Interviewer: A methionine stands out among the leucines of this helical site on the target, the head-tail connector protein from Heyndrickxia. Here are the sequences.

Target: MLLALIKKQLRIDGSEEDDLLTFYIDEAKETLKGKGIPEVKDSNTYNLAIMLLVMKRYENEGVEKGINDSLQTLILDLKAGALVEKNKSGGSE

Starting minibinder: SEIESLKEMIQLVENLLEIFRARLAAEEDPEEAEANRHMIALLQRMLRAAQEMLQELEEEAAQ

Folding the sequences together gives this model.
């Protein structure tokens, strides 16, 4: 889903850049892991953070500051979401 | 499911759009306002891409 969605956003129809974009996705995962955020399965907040990091790597004309601000917000939400996700797994409210 | 997950992604992007639209409305620094407008345009592109994928998945499920 991530690769296909990123390609639609970038208007890429072919597969020529699939390896590069996959590398950027993996790089983004390592960046978040370095910030204390492990991969969260089926998390749209996590996936959006990955997409924003890939956009910053691939194309960031005029949006680098906005991406960084959004990432700060998403990272805080992911840290809080990790606590909420743990609670949902242990009990339903 | 991919359809349900994509609907949730769309909602998240719409929530971010509201945040940046509010920032733009309150921003007095021209450089910050420019950054907010560019971010809104980026998020609108993300929203359209997610909506397009959702439509494609829903059409496939209907066939």
């Amino acid at each position: 889903m991530l690769l296909a969605l990123i390609k639609k956003q970038l208007r890429i129809d072919g597969s020529e850049e699939d390896d590069l974009l996959t590398f950027y996705i993996d790089e983004a995962k390592e960046t978040l892991k370095g910030k204390g955020i492990p991969e969260v399965k089926d998390s749209n907040t996590y996936n959006l953070a990955i997409m924003l990091l890939v956009m910053k790597r691939y194309e960031n004309e005029g949006v680098e500051k906005g991406i960084n601000d959004s990432l700060q917000t998403l990272i805080l939400d992911l840290k809080a979401g990790a606590l909420v996700e743990k609670n949902k797994s242990g009990g339903s409210e | 499911s991919e359809i349900e997950s994509l609907k949730e992604m769309i909602q998240l992007v719409e929530n971010l759009l509201e945040i940046f639209r509010a920032r733009l409305a309150a921003e007095e620094d021209p450089e910050e306002a420019e950054a907010n407008r560019h971010m809104i345009a980026l998020l609108q592109r993300m929203l359209r891409a997610a909506q397009e994928m959702l439509q494609e998945l829903e059409e496939e499920a209907a066939q």

How do they meet?

Designer: The binder lays two helices across the hydrophobic patch around target M51, with polar contacts at the edges. Every structure and outcome here is a prediction, and none comes from a binding measurement. Each design is compared with the reference, the best so far, and substitutions always name binder residues.

Interviewer: What happens with N15E/M39F? N15 has no stable partner, while M39 rests against target G66 and I67.

Designer: There is a large predicted gain, and this becomes the reference. F39 keeps those neighbors and also reaches target L52 and S70, while E15 stays out of contact. The ring probably fills the hydrophobic surface better, though the two substitutions arrive together.

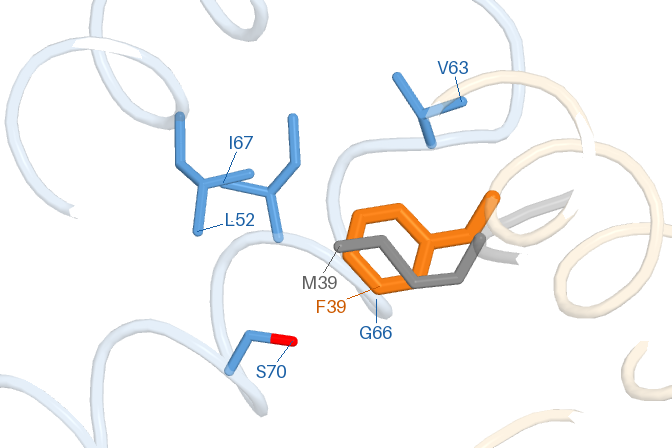
M39F beside target L52, V63, G66, I67 and S70, with the old side chain gray, the new one orange and target residues blue. In every panel, a dashed line is a polar contact in that particular model; the text follows the consensus of the predictions, so the two can differ.

Interviewer: And M9Q/A49Y? M9 lies against target L5, N47 and M51, and A49 against target K8 and Q9.

Designer: Predicted affinity falls sharply, and the binder has no reliable placement. Glutamine may be too polar for that patch, or tyrosine too bulky for an alanine's space. The reference stays.

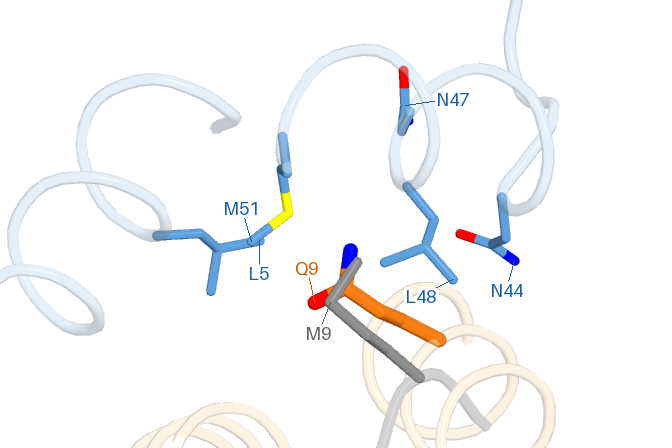
M9Q with target L5, N44, N47, L48 and M51.

Interviewer: A35 only grazes target G62. What does A35N do?

Designer: It is predicted to be helpful and is carried forward. N35 settles against G62, where the lack of a side chain exposes the target's backbone. Binder H38 gains a hydrogen bond to the backbone of target E61 and F39 reaches target V63, perhaps outweighing the salt bridge that binder E32 loses with target K65.

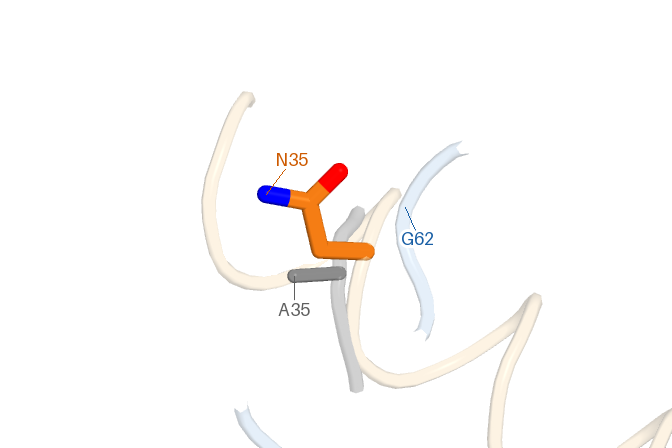
A35N next to target G62.

Interviewer: In L6A/R45H, L6 is just brushing target L5, and R45 target Q9 and E59. What follows?

Designer: The predicted effect is positive, so both join the reference. A6 only skims target M1, and H45 target Q9. Elsewhere, binder S5 and E8 gain hydrogen bonds to target N44. Trimming these marginal side chains may let the helices seat better, but neither can take sole credit.

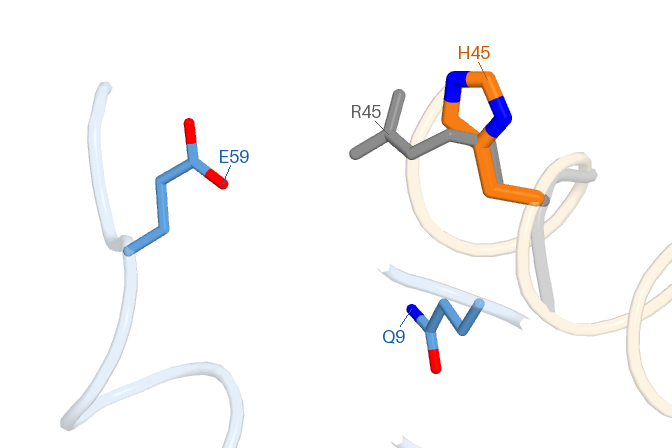
R45H with target Q9 and E59.

Interviewer: What about S5N/R48L? S5 hydrogen-bonds to target N44 through backbone and side chain. R48 bonds to the backbone of target K8 and Q9, and leans on the similarly charged target R11.

Designer: Predicted affinity holds about level, and the reference stays. N5 keeps only the backbone bond, and L48 hardly reaches R11. Relief from charge repulsion might offset the lost hydrogen bonds.

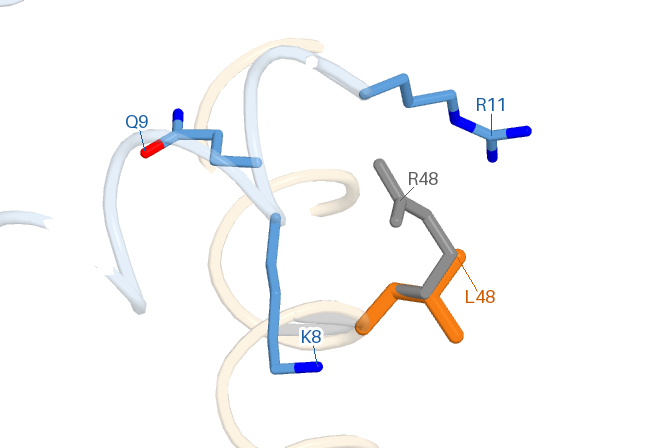
R48L near target K8, Q9 and R11.

Interviewer: R23 forms a salt bridge with target D69 but also sits near the positive target K65. How does R23L fare?

Designer: It is predicted to impair binding and is dropped. Leucine finds no lasting partner, which suggests that the attraction to D69 is worth more than any repulsion from K65 costs.

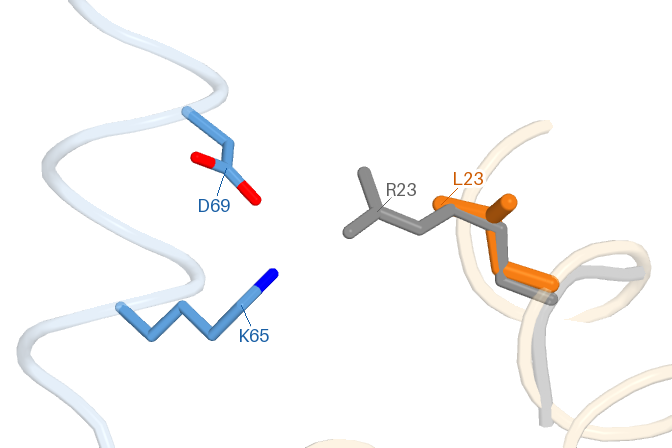
R23L with target K65 and D69.

Interviewer: Take F39S/A50G. F39 covers target L52, V63, G66 and I67, while A50 has only a glancing contact with target L5.

Designer: That gives a large predicted loss, with no dependable arrangement of the complex. Serine would leave the hydrophobic surface uncovered, and glycine could loosen the helix. Either may contribute, and neither is kept.

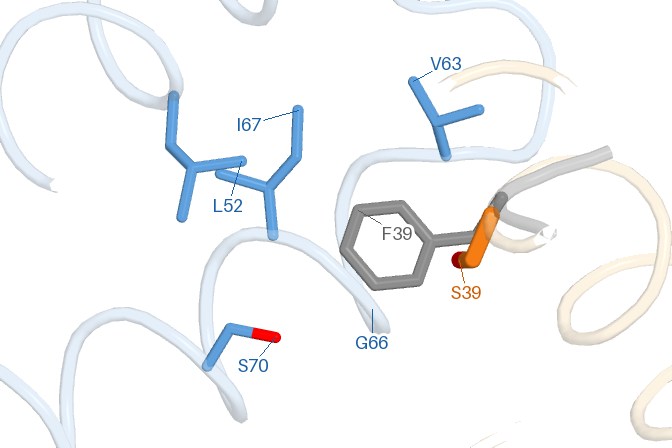
F39S laid onto the earlier design's pose, with target L52, V63, G66, I67 and S70.

Interviewer: And E8N/M46V? E8 hydrogen-bonds to target N44, and M46 nestles among target Q9, L48 and M51.

Designer: The pair is predicted to be very harmful, so the reference stands. V46 retains Q9 and M51 but loses L48, and both N8 and binder S5 give up a hydrogen bond to N44. The shorter side chains probably lack reach, and valine also suits a helix less well.

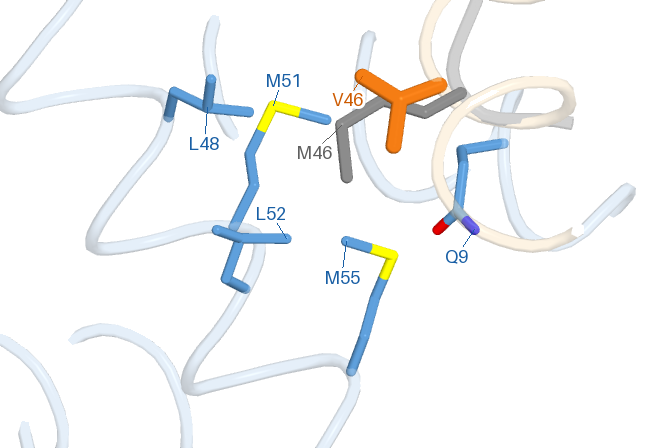
M46V among target Q9, L48, M51, L52 and M55.

Interviewer: H38 bonds to the backbone of target E61, and L42 touches target M55 and V63. What comes of H38K/L42M?

Designer: Predicted affinity rises, making this the reference. M42 keeps M55 and trades V63 for target I67, while K38 lies loosely by target E61, G62 and V63. Flexible methionine may fit better, or lysine may benefit from the nearby negative charge; the contacts don't settle it.

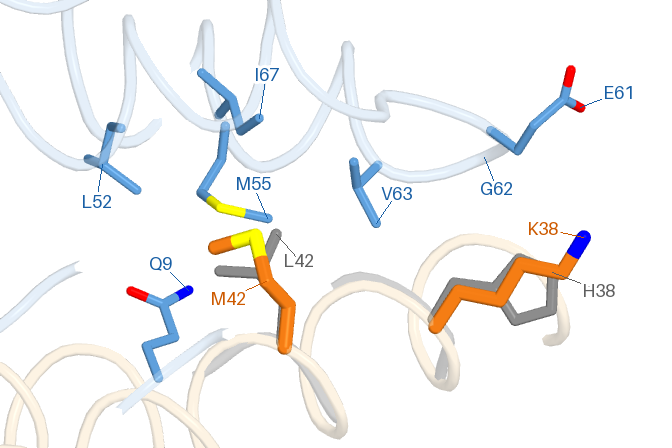
L42M and H38K with target Q9, L52, M55, E61, G62, V63 and I67.

Interviewer: How about E15R/M53A? E15 makes no persistent contact, and M53 lies across target A4, L5 and K8.

Designer: The predicted effect is strongly negative, and both are discarded. Neither new residue engages the target, and binder R48 loses its bonds to the target backbone. Losing the methionine's cover over that helix is the likelier cause, though this design alone can't show it.

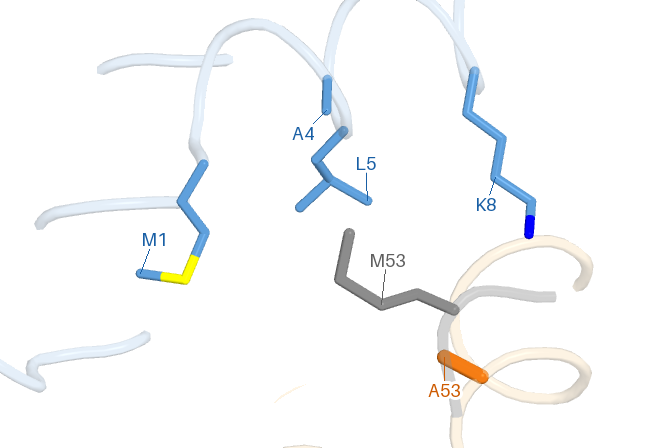
M53A with target M1, A4, L5 and K8.

Interviewer: S5A/E15R changes that same unpartnered E15, along with the serine bonded to target N44. What is the result?

Designer: A predicted loss, so the reference is unchanged. A5 keeps only the backbone bond, and R15 has no partner. The missing hydroxyl may matter, but S5N/R48L loses the same side-chain bond without a net penalty. Polarity at position 5 or the charge reversal at 15 could be responsible.

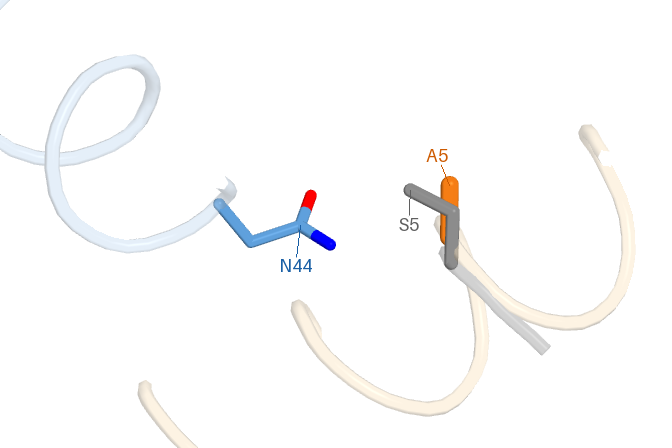
S5A beside target N44.

Interviewer: In E15R/I19M, neither original residue holds on to the target. What happens?

Designer: The pair is predicted to be harmless but no real help, and it isn't adopted. R15 now forms a salt bridge with target D77, while M19 stays free. An exposed bridge may earn little against competing water. This also suggests that E15R alone doesn't explain the earlier predicted losses.

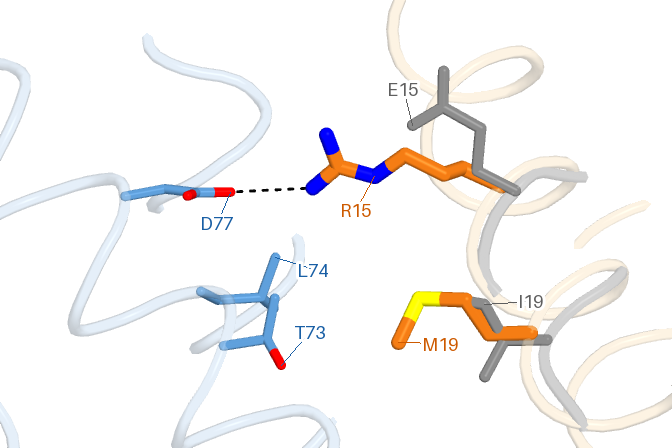
E15R and I19M with target T73, L74 and D77.

Interviewer: And R23L/A49V, where R23 pairs with target D69 and A49 sits against target K8 and Q9?

Designer: Predicted affinity falls, and the reference stays. L23 is again unpartnered, V49 touches only K8, and binder R48 loses its backbone bonds. R23L already gives a predicted loss by itself, so valine's share is uncertain.

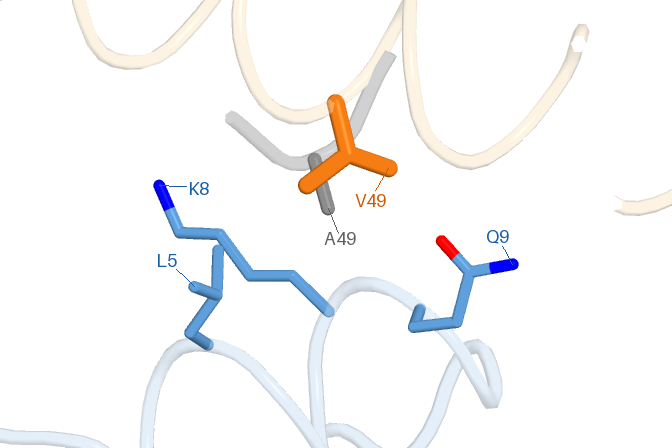
A49V with target L5, K8 and Q9.

Interviewer: What does M53G do alone, at the methionine spanning target A4, L5 and K8?

Designer: It is predicted to impair binding severely and is left behind. Glycine makes none of those contacts, and new hydrogen bonds from binder M42 and H45 to the target's first helix don't compensate. Since the alanine design fares similarly, lost hydrophobic bulk is a better explanation than glycine's flexibility alone.

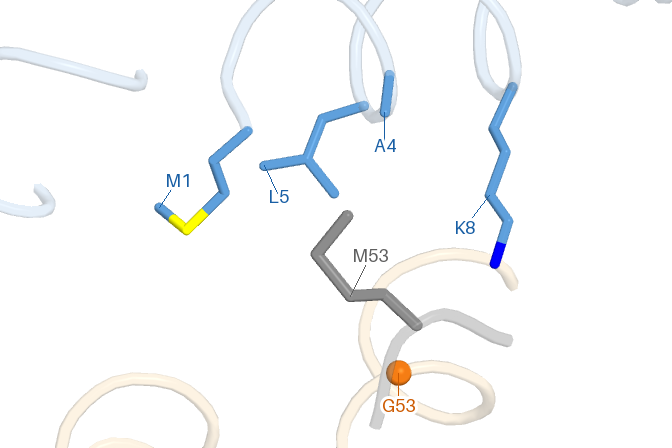
M53G with target M1, A4, L5 and K8.

Interviewer: E60 has no regular contact with the target. What about E60A?

Designer: The predicted effect is neutral, and the reference is retained. A60 is also out of reach, so the charge near this end of the binder seems to matter little.

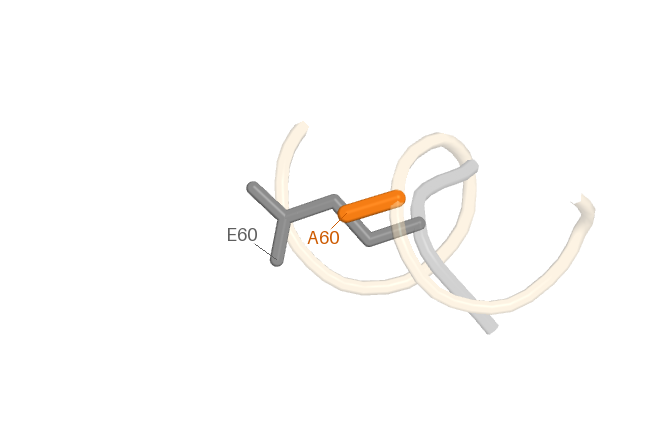
E60A, with no target residue close enough to draw.

Interviewer: A50 sits just at the edge of contact with target L5. How does A50F turn out?

Designer: It brings a large predicted loss and isn't kept. F50 does reach target L5 and M51, but binder M46 loses M51, M9 loses target N47, and S5 loses a hydrogen bond to target N44. The ring probably wedges into a tight space and displaces its neighbors.

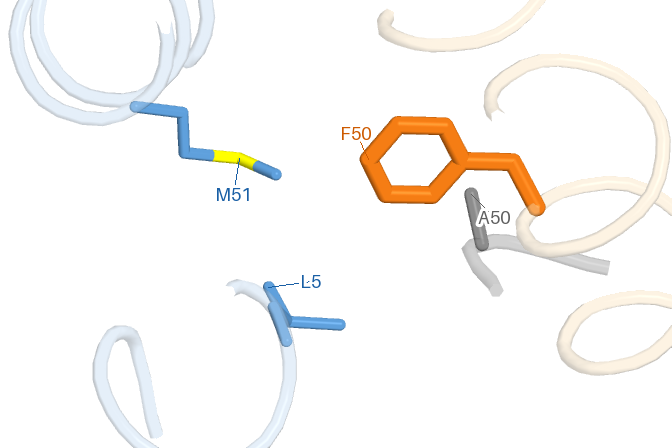
A50F with target L5 and M51.

Interviewer: Which design is best overall?

Designer: The reference reached with H38K/L42M, which carries L6A/N15E/A35N/H38K/M39F/L42M/R45H. It shows a large predicted gain over the start, and its interface is modelled with confidence.

Final sequence: SEIESAKEMIQLVEELLEIFRARLAAEEDPEEAENNRKFIAMLQHMLRAAQEMLQELEEEAAQ

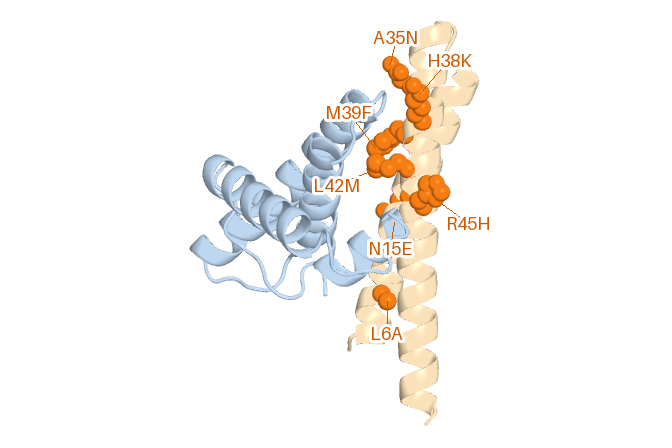
The final complex, with the target pale blue, the binder pale orange and side chains that differ from the start as orange spheres.

Interviewer: So what does this target want from a binder?

Designer: The predictions favor a row of large hydrophobic side chains on the binder's second helix: F39 over target L52, V63, G66 and I67, M42 by target M55 and I67, M46 on target L48 and M51, and M53 across target A4, L5 and K8. Binder M9 adds cover from the first helix. The evidence is clearest for M53, since the others change only in pairs.

At the edges, they favor binder R23 opposite target D69, N35 against target G62, and hydrogen-bonding side chains at binder positions 5 and 8 near target N44. Binder positions 15, 19, 48 and 60 appear more forgiving.

They argue against shrinking the hydrophobic residues or making them polar, removing the charge at binder position 23, and adding a ring at 50 or possibly 49, where alanine seems to leave the neighbors room to fit.